Side-chain choices in a minibinder against thiamine pyrophosphokinase

An isoleucine on a surface loop of thiamine pyrophosphokinase from Glomeromycetes offers a partner both a greasy side chain and a backbone open to hydrogen bonding. This enzyme is our target, and a 94-residue minibinder meets that loop and the neighboring helices with its own second and third helices. All structures and binding outcomes here are computed, and it would take experiments to confirm them.

The target sequence: MEVVTFNWKFTEFLNKKDHFKGSPYILIILNQPIQYPNDIFHTLWENAYLRICADGGANHLYDEFKGIYIPHYIKGDLDSLRDDVRHFFNSQGTVIQLESGQESTDFMKCIDLISIKEKEEEKSSKYDVLAIGAFGGRFDQIMSNIHYLYKLKDERKIYLLSEKNLAFLLDKGKHNILCDREIEGPVCGILPIGVQSAILTTTGLKWNMTNVTSSFGVMVSTSNILINDVITIETDVPVIWTVELQFK

The starting binder, which serves as the first lead: MTAEEILANLRRVAARLDEGIELNDRTGGERYLDLAMKQLRRRTQATIEMAEEYIATGGGENPAEAFQAIRIRYEVLERLADELVDERERLARQ

Folding the sequences together gives this model.
């Protein structure tokens, strides 16, 4: 059986716009404070193809930047969006889409909007997603964001971010992760969330594994350390890669 | 205020931002201010084009709504441009 190989380079999204060669992506701003250095946030903003706030995420964008950044969309049930913020962004051309259904989260409602856009554009490939504000607040919401990484793993790459953490799903197969160790790490982990166990083989870590069984309650690779610029991870089931971020 | 007056004011906002961007380049190039002023400059240019189209066409199907959209965008751009350029000038005096 052929082993599927994936390649990852998160810091490609931090290149200046003139040098940005990454896959087109959508920026989703979830309902948490924005705590990036301003030039880092600006770069993630400028490199995005579309910029969407999930409901109260728009409040944080407005409060932090006072209207400098105008998103393309605000999407959600809009129960946490303040009236002054709604009126301001509407006046500046933001498309505000109410979806009151309780069967999906505001994050998934933003993903649905992206899928509609892709269909309208007749795209053969899907946009990547960078979701900021993905860690913090209610733990069940953090786990919901992780749930969607599993649900959508066959559809598109999704990166969950805060100013201190990056996480994404490593599907079954081999993964080459190119790290910029000035920004990523040194602390990282491999989390077998939602599976009975994972069989892991790694290179480039301080504590590598060779066909090691990882499972919650037995052994989980946390507090591992990047020691090379290229990390390889092979896994027999989907697992979560996470790495600390060091923005200066 | 007329659409022509708004257009003239938008052109002054664009010139103000161009001066701020140039000052920033000469005085150490604070990266956030550079990026923010350039973003506002692009928004200002887009709003200038809206105003020019409004003047040329009379505002299309809903002139009052088209005019209000231009006016509100101008007011926000003027405020933000003044804040950013004033901050750049303040830093240059230190």
């Amino acid at each position: 059986m052929e082993v599927v190989t994936f390649n990852w380079k998160f810091t490609e999204f931090l290149n200046k716009k003139d040098h940005f060669k990454g896959s087109p992506y959508i920026l989703i701003i979830l309902n948490q404070p924005i705590q990036y250095p301003n030039d880092i946030f600006h770069t993630l903003w400028e490199n995005a193809y579309l910029r969407i706030c999930a409901d109260g995420g728009a409040n944080h964008l407005y409060d932090e930047f006072k209207g400098i950044y105008i998103p393309h969309y605000i999407k959600g049930d809009l129960d946490s969006l303040r009236d002054d913020v709604r009126h301001f962004f509407n006046s500046q051309g933001t498309v505000i889409q109410l979806e009151s259904g309780q069967e999906s989260t505001d994050f998934m409602k933003c993903i649905d909007l992206i899928s509609i856009k892709e269909k309208e554009e007749e795209k053969s490939s899907k946009y990547d997603v960078l979701a900021i504000g993905a860690f913090g607040g209610r733990f069940d919401q953090i786990m919901s964001n992780i749930h969607y990484l599993y649900k959508l793993k066959d559809e598109r790459k999704i990166y969950l971010l805060s100013e201190k953490n990056l996480a994404f799903l490593l599907d079954k197969g081999k993964h080459n992760i190119l790290c910029d160790r000035e920004i990523e790490g040194p602390v990282c982990g491999i989390l077998p969330i939602g599976v009975q166990s994972a069989i892991l083989t790694t290179t480039g870590l301080k504590w590598n594994m060779t066909n090691v069984t990882s499972s919650f309650g037995v052994m989980v690779s946390t507090s591992n350390i990047l020691i090379n610029d290229v990390i390889t991870i092979e896994t027999d089931v989907p697992v979560i890669w996470t790495v600390e971020l060091q923005f200066k | 205020m007329t659409a022509e007056e708004i257009l003239a004011n938008l052109r002054r906002v664009a010139a103000r931002l161009d001066e701020g961007i140039e000052l920033n380049d000469r005085t150490g190039g604070e990266r956030y201010l550079d990026l923010a002023m350039k973003q506002l400059r692009r928004r200002t240019q887009a709003t200038i084009e809206m105003a020019e189209e409004y003047i040329a066409t009379g505002g299309g199907e809903n002139p009052a709504e088209a005019f209000q959209a231009i006016r509100i965008r101008y007011e926000v751009l003027e405020r933000l441009a003044d804040e950013l350029v004033d901050e750049r000038e303040r830093l240059a005096r230190q």

The binder's second helix rests Leu35 against the target's His42, while its Arg43 hydrogen-bonds to target Gln92 and the backbone of Gly67 and Ile68, and touches Ile70. What happens with L35R and R43K together? Predicted affinity is far lower, and no reliable bound arrangement emerges. Lysine keeps the charge but may not reproduce arginine's spread of hydrogen bonds, although this trial cannot separate the two mutations.

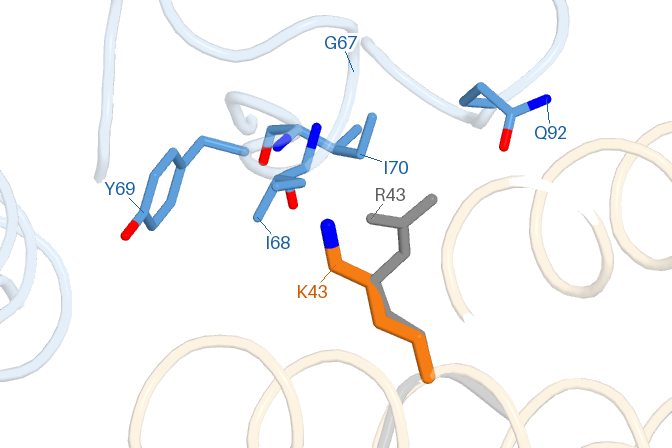
R43K, overlaid on the earlier pose near target Gly67, Ile68, Ile70 and Gln92, with the old side chain gray, the new one orange and target residues blue. Dashes in these pictures mark polar contacts in a single prediction; the description keeps to bonds found in a majority of the models.

Binder Gln39, on the same helix, hydrogen-bonds to the backbone of target Ile68. How does Q39D fare? It is a much poorer predicted binder, with no dependable placement on the target. Aspartate is shorter, cannot donate a hydrogen bond, and brings negative charge near the target's Glu46, any of which could contribute.

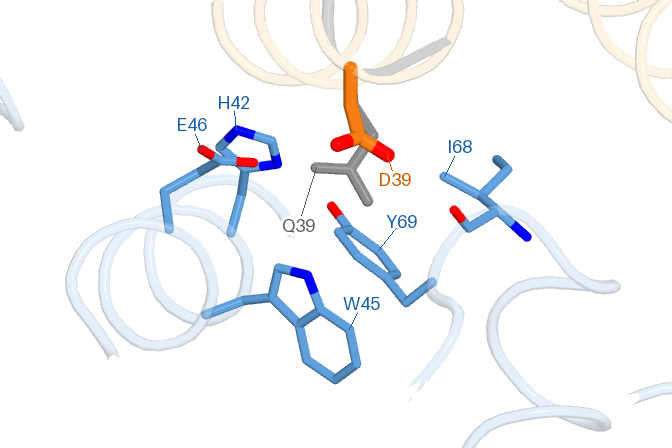
Q39D, overlaid on the earlier pose near target His42, Glu46 and Ile68.

Return to binder Leu35, against the target's His42, and Arg43, against its loop and Gln92. What do you expect from L35S with R43I? Predicted affinity falls far below that of the start, and the complex cannot be modelled with confidence. Isoleucine's side chain cannot hydrogen-bond to the loop, a plausible cause, but the serine may share responsibility.

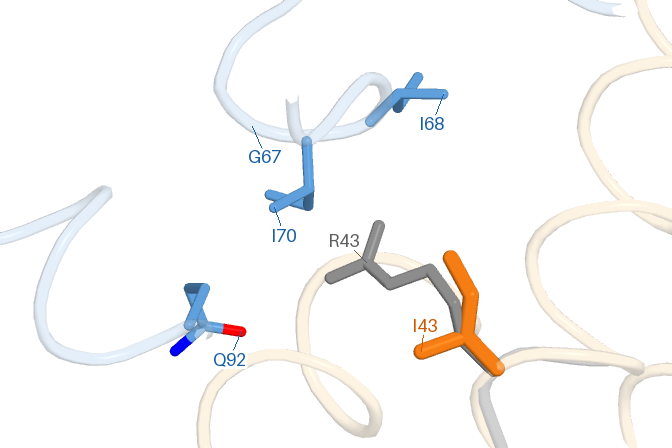
R43I, overlaid on the earlier pose near target Gly67, Ile68, Ile70 and Gln92.

On the binder's third helix, Ile72 lies against the target's Ser91. What does I72N do? Predicted affinity is higher, and this variant becomes the current lead. Asn72 keeps the Ser91 contact and adds a hydrogen bond with target Gln92 that involves backbone. A small amide probably suits this polar helix end better than a hydrocarbon does.

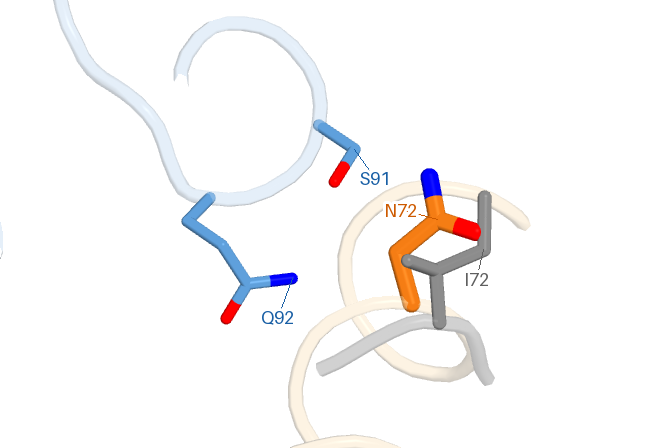
I72N beside target Ser91 and Gln92.

Neither Asp25 on the binder's first helix nor Leu40 on its second keeps steady contact with the target. What comes of combining D25A and L40I? The result is a better predicted binder, so both mutations join Asn72 in the current lead. Ile40 now touches target Ile68, while Ala25 still has no regular partner. Elsewhere, binder Tyr32 gains a hydrogen bond to target Tyr69, and binder Arg79 gains one to the backbone of target Lys66. The new packing may settle the binder against the loop, but neither mutation is tested alone.

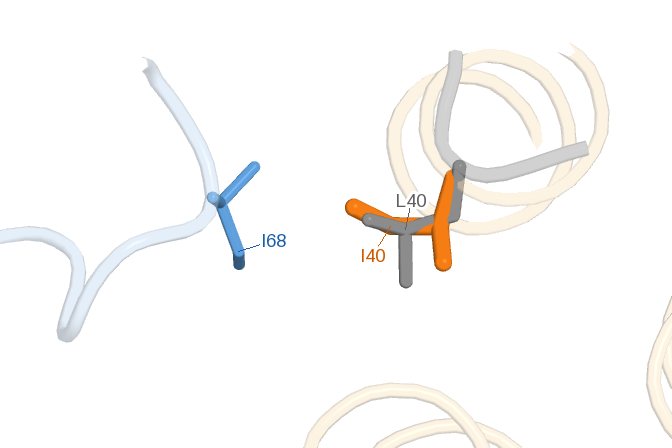
L40I beside target Ile68.

Consider that Arg79, reaching from the binder's third helix to the backbone of target Lys66. What if R79D reverses its charge? Predicted affinity is lower. Asp79 makes no lasting contact, and the bond from binder Tyr32 to target Tyr69 disappears, as does the packing of binder Gln39 on target His42. A close approach of like charges, binder Arg31 and target Lys16, also goes, evidently without compensating. Aspartate probably lacks the reach and the donor groups to engage the loop.

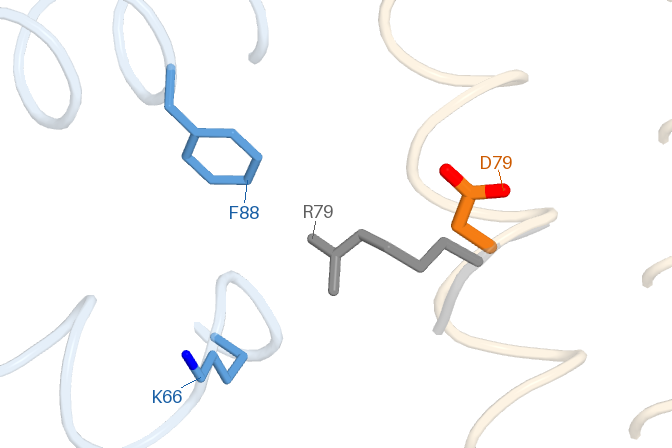
R79D near target Lys66 and Phe88.

One turn away, binder Val76 sits against the target's Phe88 and Gln92. How does V76Q do alongside R79V, which replaces the arginine bonded to target Lys66? The pair makes a far poorer predicted binder, whose position on the target is uncertain. Valine's side chain cannot supply that hydrogen bond, and glutamine may fit badly against the phenylalanine ring, though their separate effects are unknown.

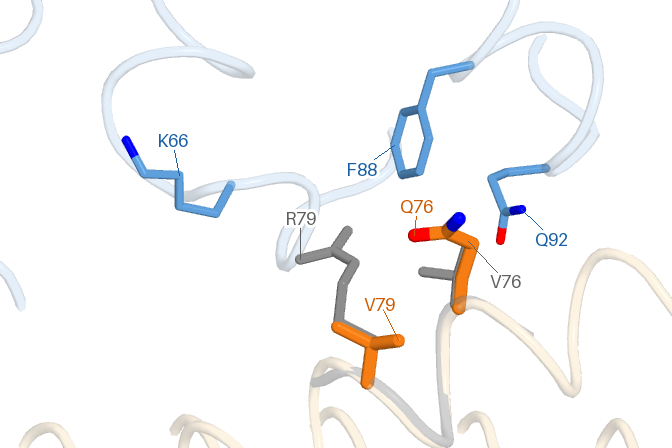
V76Q and R79V near target Lys66, Phe88 and Gln92.

Binder Ile40 touches the target's Ile68. What follows when I40Y puts an aromatic ring there? Predicted affinity is much lower, and no convincing complex forms. Since leucine and isoleucine both allow a modelled complex, the likely difficulty is that tyrosine is too bulky for the space beside the loop.

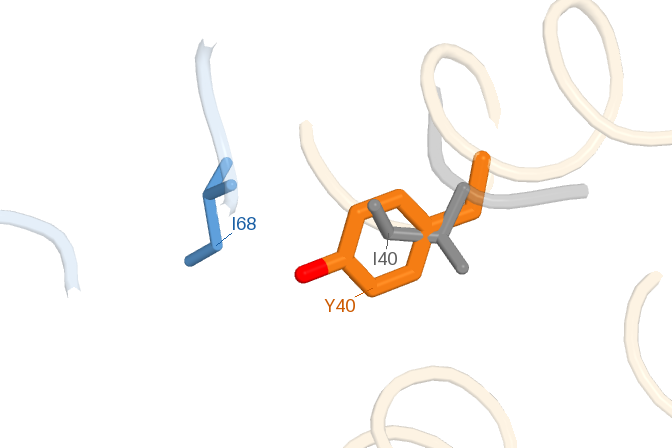
I40Y beside target Ile68.

In the current lead, Arg73 on the third helix hydrogen-bonds to the backbone of target Gln92. Which way does R73L go? Predicted affinity is about the same, and the lead keeps its arginine. Leu73 leans on Gln92 instead, so packing may make up for the missing hydrogen bond.

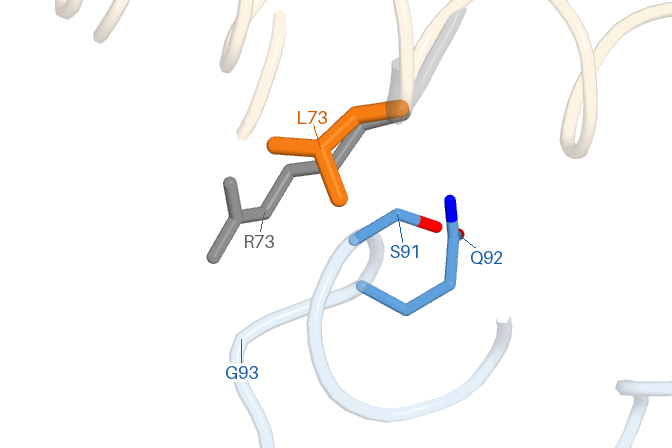
R73L beside target Ser91, Gln92 and Gly93.

Binder Leu35 now touches both Asp39 and His42 of the target, and Arg73 still bonds to the target's Gln92 backbone. What about L35I with R73Y? This is a much poorer predicted binder. Ile35 keeps the same neighbors, Tyr73 rests on Gln92, and binder Arg43 regains a hydrogen bond to Gln92. However, binder Tyr32 loses its bond to target Tyr69, and binder Gln39 lets go of target His42 and Ile68. The second helix may have shifted, though we cannot say which mutation would be responsible.

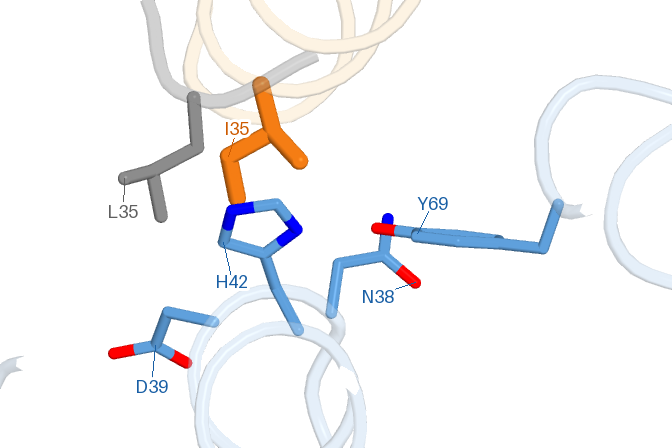
L35I among target Asn38, Asp39, His42 and Tyr69.

Suppose L35G removes the binder side chain lying on target Asp39 and His42 altogether. What then? Predicted affinity hardly changes, and the mutation is not carried forward. Gly35 hydrogen-bonds through its backbone to His42, while binder Tyr32 loses its bond to target Tyr69 and binder Gln39 no longer touches His42. The new bond may offset those losses, and leucine itself appears dispensable.

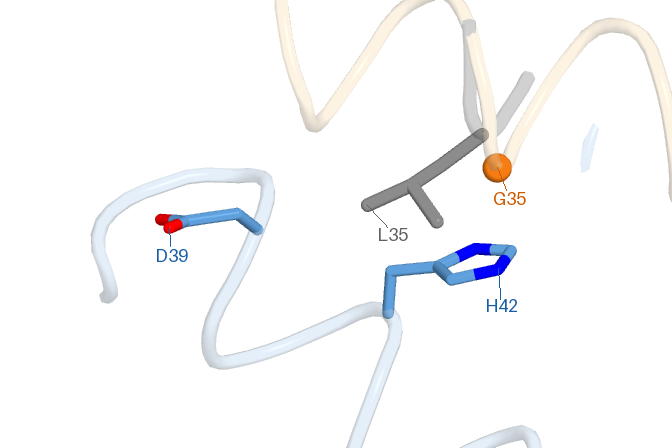
L35G beside target Asp39 and His42.

Go back to binder Arg73 and its hydrogen bond to the target's Gln92 backbone. How does R73Q compare? It is a poorer predicted binder, even though Gln73 bonds to the same backbone. The contacts do not explain this, and neither does loss of charge alone, because neutral leucine is tolerated.

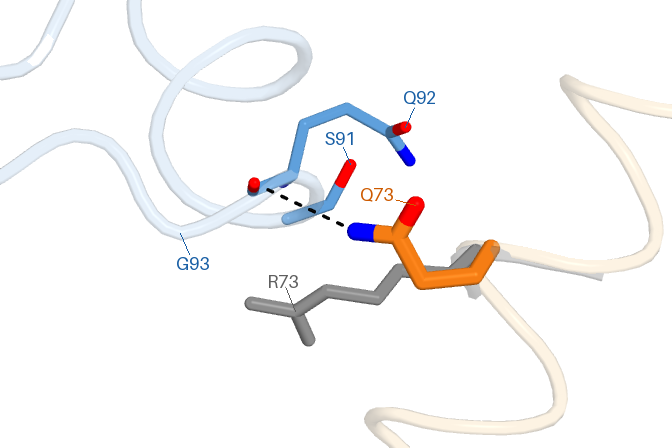
R73Q beside target Ser91, Gln92 and Gly93.

Binder Val76 touches target Phe88 and Gln92. What is the effect of trimming it with V76A? Predicted affinity stays roughly level, and valine remains in the lead. Ala76 keeps Phe88 and gives up Gln92, which suggests that a small nonpolar contact with the ring is enough.

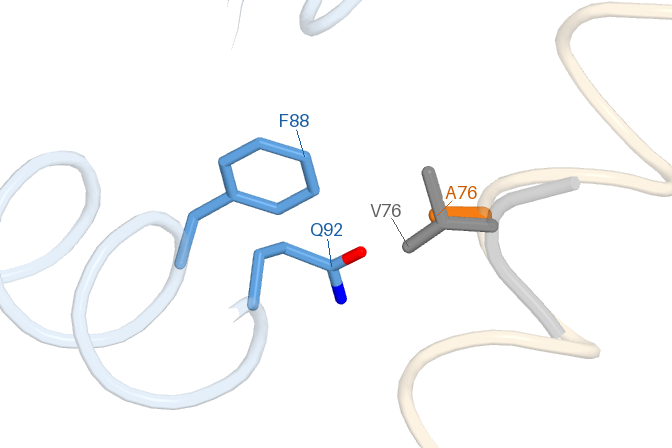
V76A beside target Phe88 and Gln92.

The lead's Arg43 hydrogen-bonds to the backbone of target Gly67 and Ile68 and lies along Ile70. What does R43Y do on its own? Predicted affinity is far lower, with no trustworthy binding geometry. A rigid ring probably cannot stand in for a long, flexible hydrogen-bond donor. This single mutation also makes the loss of Arg43 a likelier explanation for the earlier pairs containing lysine or isoleucine here.

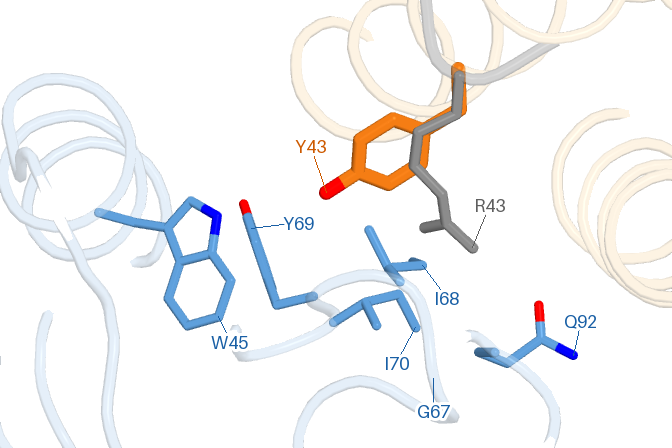
R43Y, overlaid on the earlier pose near target Trp45, Gly67, Ile68 and Ile70.

Binder Gln39 touches target His42 and hydrogen-bonds to the Ile68 backbone. What is your guess for Q39Y? Predicted affinity is higher, and Tyr39 enters the current lead. The backbone bond is gone, but the ring nestles among target His42, Glu46, Ile68 and Tyr69, and the residue hydrogen-bonds to Trp45. Tyrosine seems to fill a partly aromatic hollow that glutamine only begins to occupy and that short, charged aspartate suits poorly.

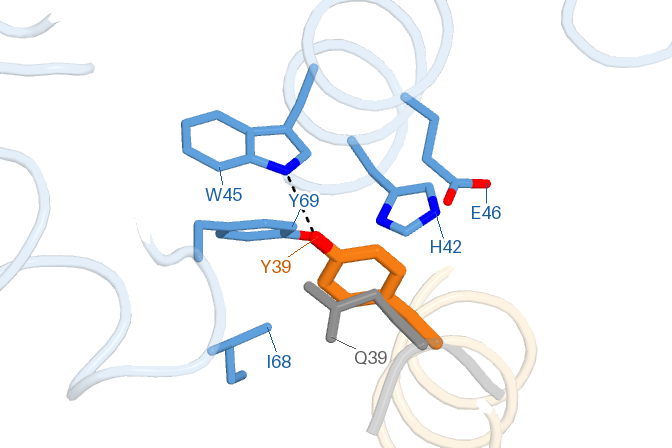
Q39Y among target His42, Trp45, Glu46, Ile68 and Tyr69.

A turn from that tyrosine, binder Leu35 still lies on target Asp39 and His42. How does L35F turn out? It gives a poorer predicted binder, so leucine stays. Phe35 touches the same residues, and binder Tyr39 even adds packing against target Trp45, so the contacts offer no clear cause. Given that glycine is tolerated, the ring may simply be awkward to accommodate.

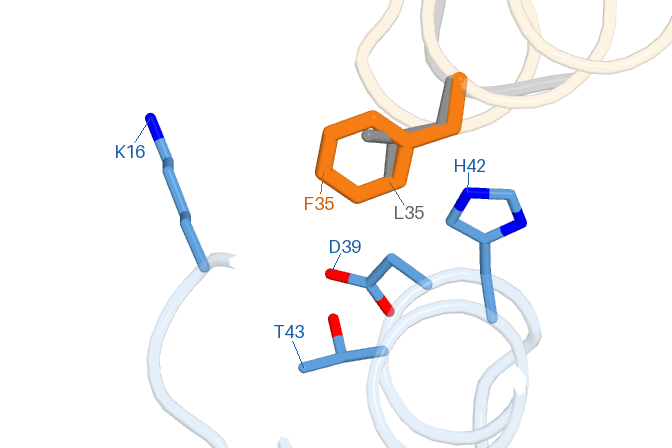
L35F near target Lys16, Asp39, His42 and Thr43.

The best design of the series carries D25A, Q39Y, L40I and I72N, and its predicted affinity is far higher than that of the start, with a confidently modelled interface.

Its sequence: MTAEEILANLRRVAARLDEGIELNARTGGERYLDLAMKYIRRRTQATIEMAEEYIATGGGENPAEAFQAIRNRYEVLERLADELVDERERLARQ

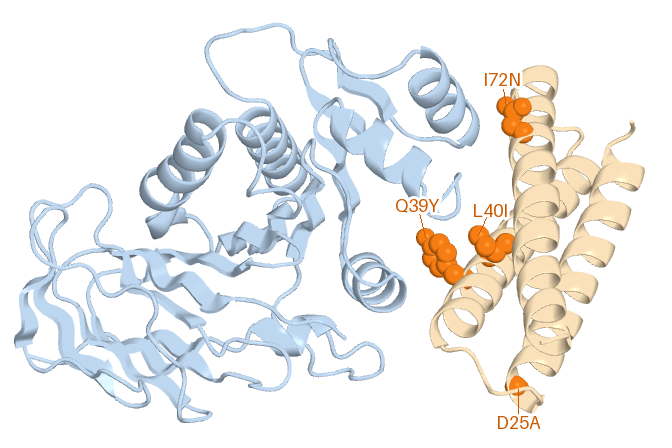
The whole final complex, with the target pale blue, the binder pale orange and side chains that differ from the start as orange spheres.

What, then, does this target want? The predictions favor a binder that engages both the backbone and the side chains of the loop around target Ile68. That means long hydrogen-bond donors at binder positions 43 and 79, with arginine the best of those tried, and aliphatic packing from Ile40 and Leu80. Next to the loop, they favor tyrosine at binder position 39, fitted among target His42, Trp45 and Tyr69. On the third helix, they favor polar Asn72 by target Ser91 and Gln92, and a small nonpolar residue at 76 against target Phe88, while position 73 accepts arginine or leucine. Binder Arg31 and Arg42 form salt bridges with target Asp39 and Glu46, respectively, though they, like Tyr32 and Leu80, are never varied.

The predictions disfavor replacing binder Arg43, and placing aspartate at 39 or 79, glutamine at 73 or an aromatic ring at 35 or 40. Extra bulk appears to help only where the target has room and matching chemistry for it.